Fitting a minibinder to an AbiEii/AbiGii family protein

We begin with a 67-residue minibinder that lays two helices against its target, a nucleotidyl transferase AbiEii/AbiGii toxin family protein from a Deltaproteobacteria bacterium. All structures and outcomes here are computed predictions, and real binding may differ.

Our target: MAELASFTEQRRLSVTGIVATKLHAILDRGTRRDFFDLYVTMQIQALGIAECLAAMRDVYGPELNEPLLLRALTYFEDAEREATLPGEGANDWTTVKDFFLTRVGQLLVPPTKVLAIQAREVDVRPRHEGA

Our starting design: QSNKEIAEAIYKAYGKAFDKAIKLVEKKDELKKAGASDDDIDDLDDIIFILLLIIILLGDLYAYYSN

Predicted starting complex, target first:
């Protein structure tokens, strides 16, 4: 008898499919909703960009143009030409953009190196002990 | 009720479901730090996943009424 995949494994496979579908949609069209859907999925499932690229490789194969995918994740012009989504809060879109800019940047520059760069720029006039 | 009003209600439900899911993720992280069993964490992950499915469904319904 074929063993049923555990619910954990079924959950993992379903999340892989969701991520791959939404990232593929971002590459193909880049709508405002596509960015929102990928954002909420990544936040809820605690996924990084590397895990999203792995999901794409699992679903679409290893020949994907990953630099193009990374550029698509930070290319917002098509989404920004859309009207704000009905019911969208004033800061919702900015939150989503900053998330992708930050997470793609972290993948390209390791966290230790990113922290060192940010510390130099921020320390120009910081108040670390202003308690 | 116009399609725009329906889409606005769906977006509000989408946001509420996301907020609930994030609160459960935060609870999961707290339970992990407190040494909760793998089984307790898996149960919470199941609820969070169901919320994700609901959120994706709401996104699809939203698209239907927005276009």
């Amino acid at each position: 008898m074929a063993e049923l995949a555990s619910f954990t494994e079924q959950r993992r496979l379903s999340v892989t499919g969701i991520v791959a579908t939404k990232l593929h949609a971002i590459l193909d069209r880049g709508t405002r909703r596509d960015f929102f859907d990928l954002y909420v999925t990544m936040q809820i499932q605690a996924l990084g960009i590397a895990e999203c690229l792995a999901a794409m490789r699992d679903v679409y194969g290893p020949e994907l143009n990953e630099p193009l995918l990374l550029r698509a994740l930070t290319y917002f012009e098509d989404a920004e030409r859309e009207a704000t989504l009905p019911g969208e809060g004033a800061n919702d879109w900015t939150t989503v953009k900053d998330f992708f800019l930050t997470r793609v940047g972290q993948l390209l520059v390791p966290p230790t190196k990113v922290l060192a760069i940010q510390a130099r720029e921020v320390d120009v006039r910081p108040r670390h002990e202003g308690a | 009720q116009s399609n725009k009003e329906i889409a606005e209600a769906i977006y509000k439900a989408y946001g509420k479901a996301f907020d609930k899911a994030i609160k459960l993720v935060e609870k999961k992280d707290e339970l992990k730090k407190a040494g909760a069993s793998d089984d307790d964490i898996d149960d919470l992950d199941d609820i969070i996943f169901i919320l994700l499915l609901i959120i994706i469904l709401l996104g699809d319904l939203y698209a239907y009424y927005s276009n």

On the binder's first helix, Y11 rests on the target loop from L85 to E88, while Y14 and F18 lie along the target helix bearing V40. On its second, D45 and D46 pair with target R11, and D60 with target R33. Each round mutates the best design so far, which we call the parent.

Round one combines E8->Q and D46->W. Binder E8 rests on target P86, and D46 forms a salt bridge with target R11. As far as predicted binding goes, the pair is severely detrimental. The variant cannot be placed reliably, so we have no new contacts to read. Trading a salt bridge for a bulky ring may be responsible, but either mutation could contribute.

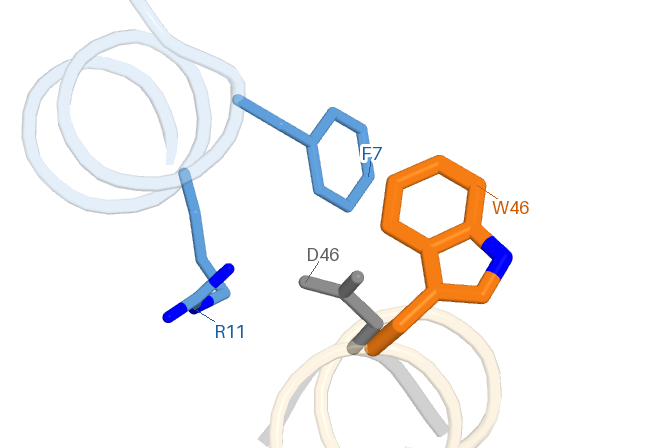
D46->W overlaid on the parent's pose near target F7 and R11, with the old side chain gray, the new orange and target residues blue. These views use one predicted model apiece and draw its polar contacts as dashes; some don't hold up in repeat predictions, and the text doesn't count them.

Round two tries G15->F, where the binder's glycine makes no consistent contact. Under this variant, interaction with the target is predicted to be favoured, and we keep it. The ring meets target F36, L85, G87 and E88, while binder Y11 exchanges G87 and E88 for target R33 and P86. A side chain here probably fills empty space, and replacing glycine may also steady the helix.

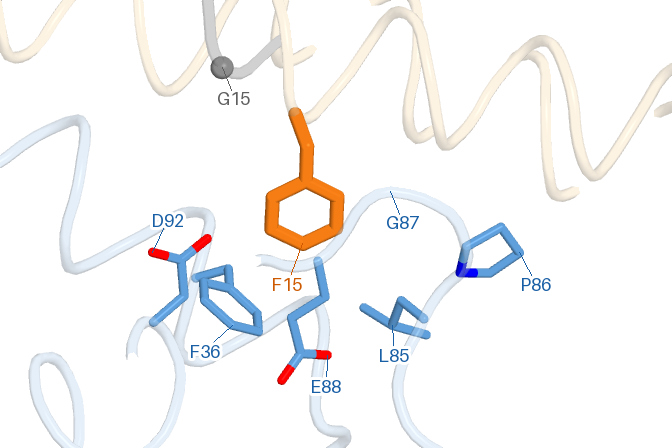
G15->F among target F36, L85, G87 and E88.

Round three makes I55->W at a binder isoleucine touching target V40. Relative to the parent, modelled binding deteriorates sharply. Tryptophan reaches target D37 as well as V40, but binder Y14 loses its hydrogen bond to the D37 backbone and its contact with target F36, and binder Y11 leaves target R33. The larger ring seems to crowd its neighbours.

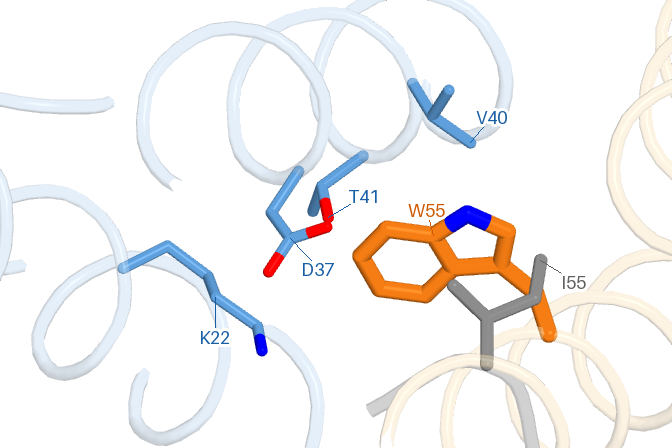
I55->W with target K22, D37, V40 and T41.

Round four is D60->I. In this parent, the aspartate only grazes target R33. The variant's computed interaction loses strength. Isoleucine grazes R33 too, so contacts alone don't explain this, though the negative charge may have been useful.

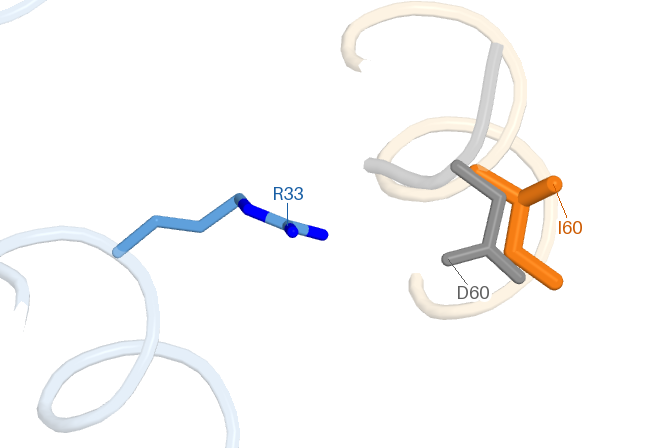
D60->I beside target R33.

Round five pairs F49->L with I56->T. Binder F49 lies against target R11, S14 and V15, and I56 against target I18 and D37. For predicted binding, the combination is very harmful. Leucine merely brushes target V15 and Q45, and threonine holds no lasting contact. Both smaller side chains appear to give up packing, and we cannot divide the blame.

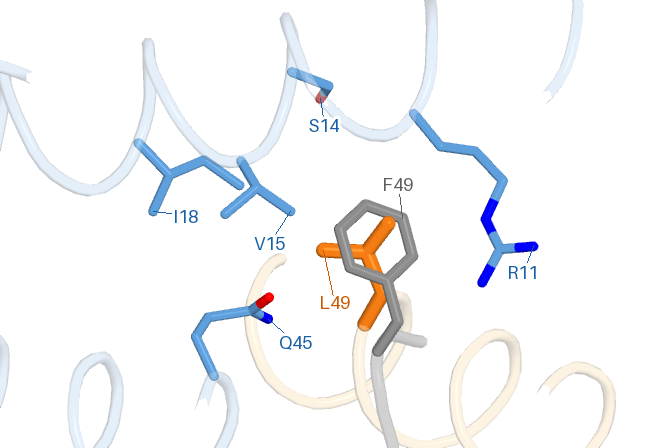
F49->L with target R11, S14, V15, I18 and Q45.

Round six tries D60->Q, again at the fringe of target R33. Under this variant, interaction is expected to be disfavoured. Glutamine stays marginally in touch with R33. With both a polar and a greasy replacement faring worse, the likeliest common cause is lost attraction to nearby positive charge.

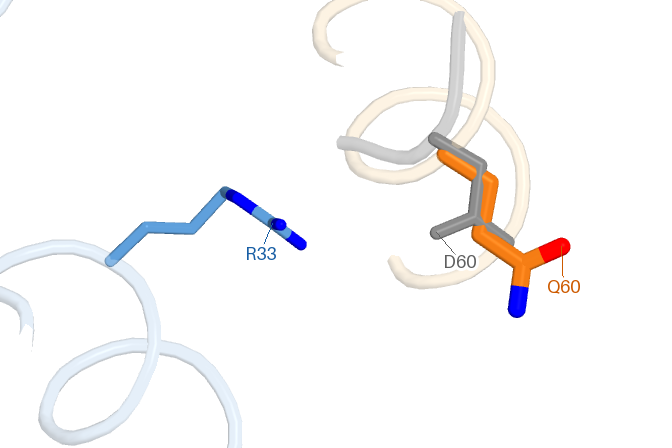
D60->Q beside target R33.

Round seven, F49->R, replaces the ring lying on target R11, S14 and V15. Compared with the parent, predicted binding deteriorates greatly. The arginine sits close to target R11, the binder shifts, and its D46 loses the R11 salt bridge while its I56 leaves target I18. Charge repulsion probably compounds the loss of the ring's packing.

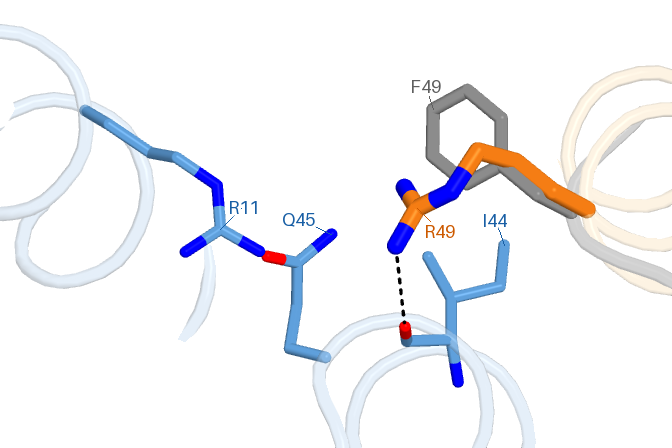
F49->R near target R11, I44 and Q45, with the parent overlaid on the new pose.

Round eight makes Y11->S, where the tyrosine contacts target R33, L85 and P86. The modelled interaction gains a great deal of strength, and this becomes the parent. Serine hydrogen-bonds to R33 and the P86 backbone, still resting on that proline. Binder K12 gains a backbone-to-backbone hydrogen bond with P86, binder D60 a salt bridge with target K22, and binder Y62 a contact with R33. The small side chain plausibly lets helix and loop draw closer.

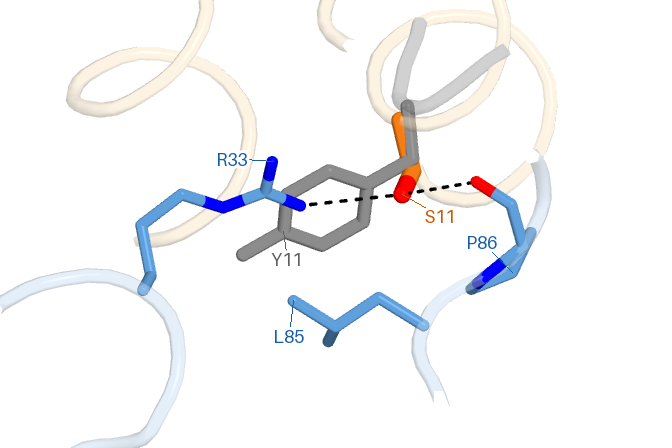
Y11->S with target R33, L85 and P86.

Round nine combines I48->L and I56->L. Binder I48 touches target I44, and I56 touches target I18, K22 and D37. As for predicted binding, the pair is beneficial, and both are carried forward. The leucines keep those partners except K22, while binder F49 leaves target S14 and binder D60 loses its K22 bridge. The contacts don't explain the gain; leucine's shape or its greater liking for helices might.

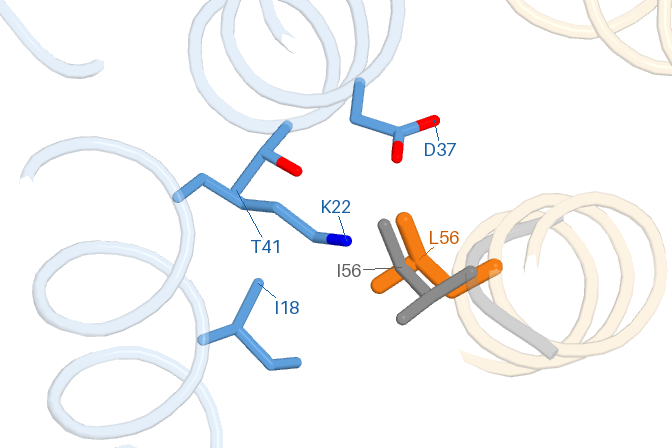
I56->L with target I18, K22, D37 and T41.

Round ten tries D19->H, where the binder's aspartate sits near another negative charge, target D92. Interaction is predicted to be essentially unaffected, so the parent stays. Histidine touches D92 and hydrogen-bonds to it, but perhaps that bond is worth little in competition with water.

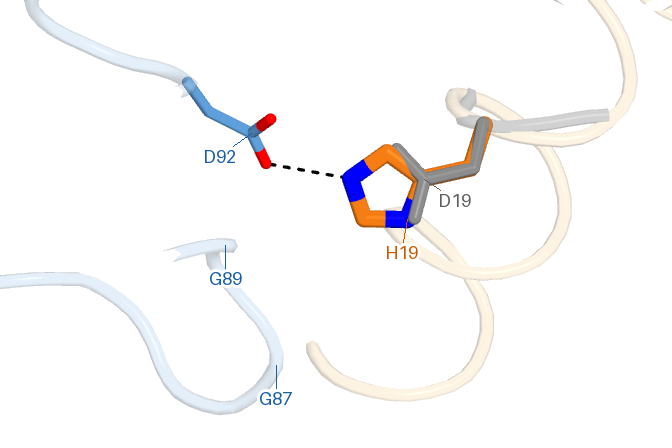
D19->H with target G87, G89 and D92.

Round eleven, D19->M, replaces the same aspartate facing target D92. Relative to the parent, computed binding persists about unchanged. Methionine only skims D92. Since neither replacement helps, the apparent repulsion probably costs little, and the aspartate remains.

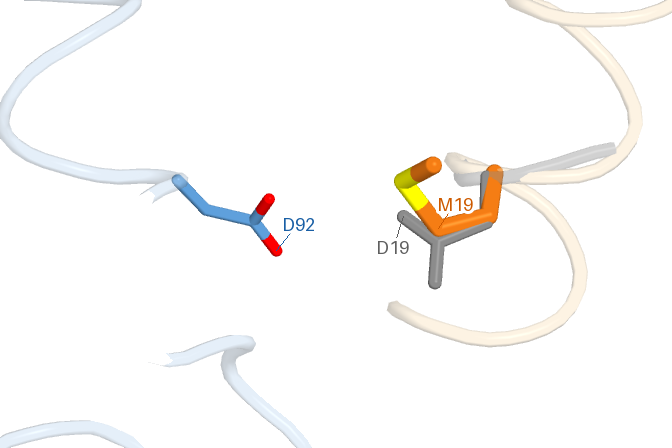
D19->M beside target D92.

Round twelve makes D45->H at a binder residue now scarcely reaching target R11. The predicted interaction keeps roughly the parent's strength, and the mutation is set aside. Histidine's contact with R11 is just as faint, suggesting a peripheral position.

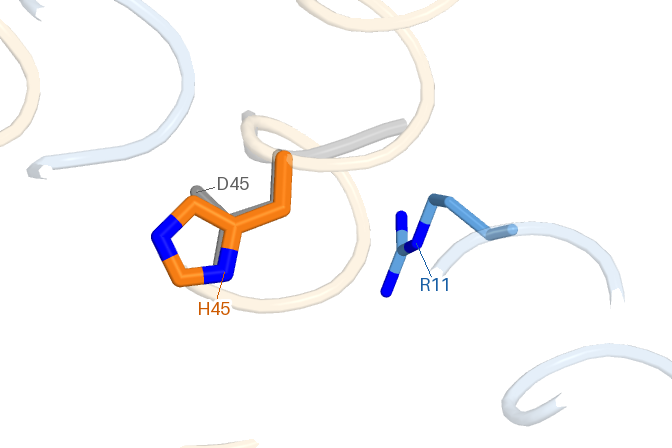
D45->H beside target R11.

Round thirteen is the reversion L56->I, where leucine meets target I18 and D37. As far as modelled binding goes, it is neutral, and leucine stays. Isoleucine holds both partners, binder F49 regains target S14, and binder L52 picks up target I18. Since either isomer serves here, the gain in round nine probably came from I48->L.

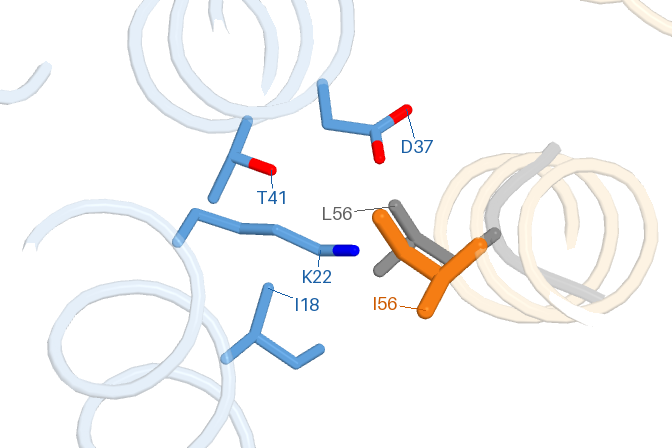
L56->I with target I18, K22, D37 and T41.

Round fourteen tries L52->N, replacing a leucine set against target T41 and I44. Under this variant, interaction is expected to be much the same, and the parent stands. Asparagine retains both contacts and hydrogen-bonds to target T41 and Q45, which may repay the loss of hydrophobic surface.

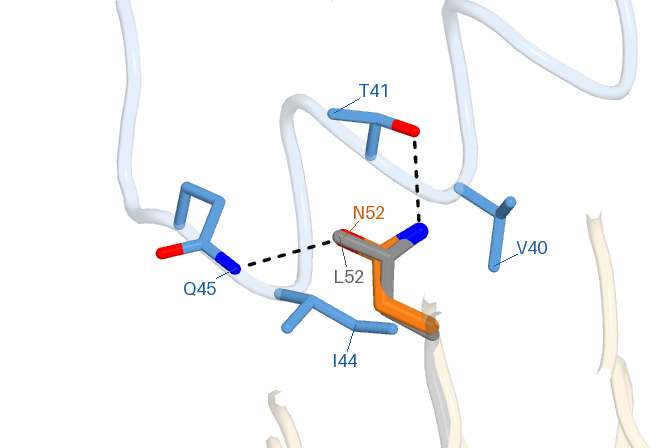
L52->N with target V40, T41, I44 and Q45.

Round fifteen makes F15->Q, where the ring touches target F36, L85, G87 and E88. Against the parent, predicted binding holds about level, and we retain phenylalanine. Glutamine keeps only G87 and E88. So the earlier advantage over glycine may reflect reaching this loop or steadying the helix, with no need for an aromatic ring.

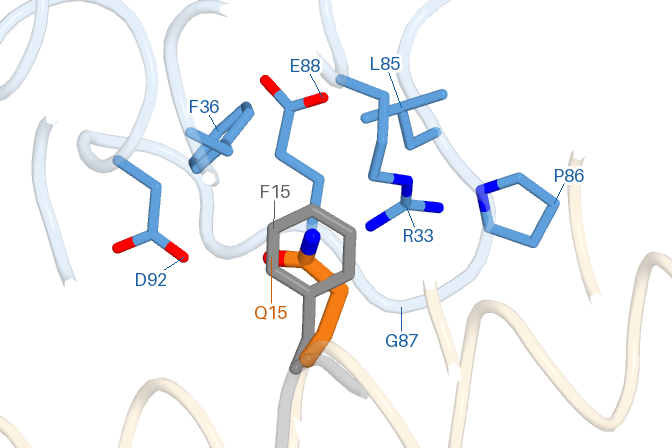
F15->Q among target F36, L85, G87 and E88.

Round sixteen is K12->A. The lysine leans on target P86, and their backbones share a hydrogen bond. The computed interaction keeps about the same strength, leaving the parent in place. Alanine loses the packing but preserves the bond, which suggests that the side chain adds little.

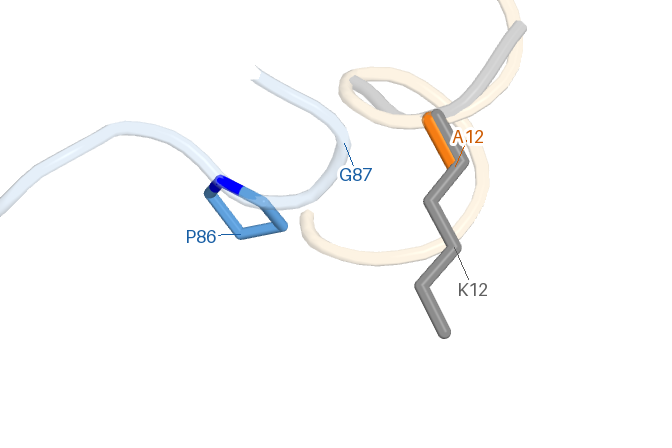
K12->A with target P86 and G87.

The best design overall therefore carries Y11->S, G15->F, I48->L and I56->L. It is predicted to bind far better than the start, with a confidently modelled interface.

Its sequence: QSNKEIAEAISKAYFKAFDKAIKLVEKKDELKKAGASDDDIDDLDDILFILLLIILLLGDLYAYYSN

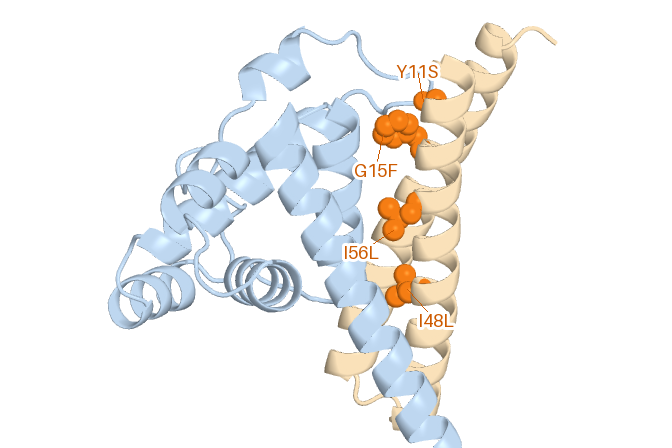
The final complex, with the target pale blue, the binder pale orange and side chains that differ from the start as orange spheres.

So what does this target want? At its loop around P86, the predictions favour a close approach: a small hydrogen-bonding serine at binder position 11, a backbone bond from position 12, and a substantial side chain at 15, where phenylalanine and glutamine both serve. Binder Y14, F18, A21, I22 and V25 cover the target helix from F36 to I44, though none was varied.

On the binder's second helix, the predictions favour phenylalanine at 49 beside target R11, an acid at 60, probably leucine at 48, and either leucine or isoleucine at 56. The salt bridge from binder D46 looks worth keeping, although it was never mutated alone. Binder positions 19, 45 and 52 tolerate the replacements tried. The things to avoid are positive charge at 49, tryptophan at 55, tyrosine at 11, glycine at 15, an uncharged residue at 60, and shrinking 49 and 56 together.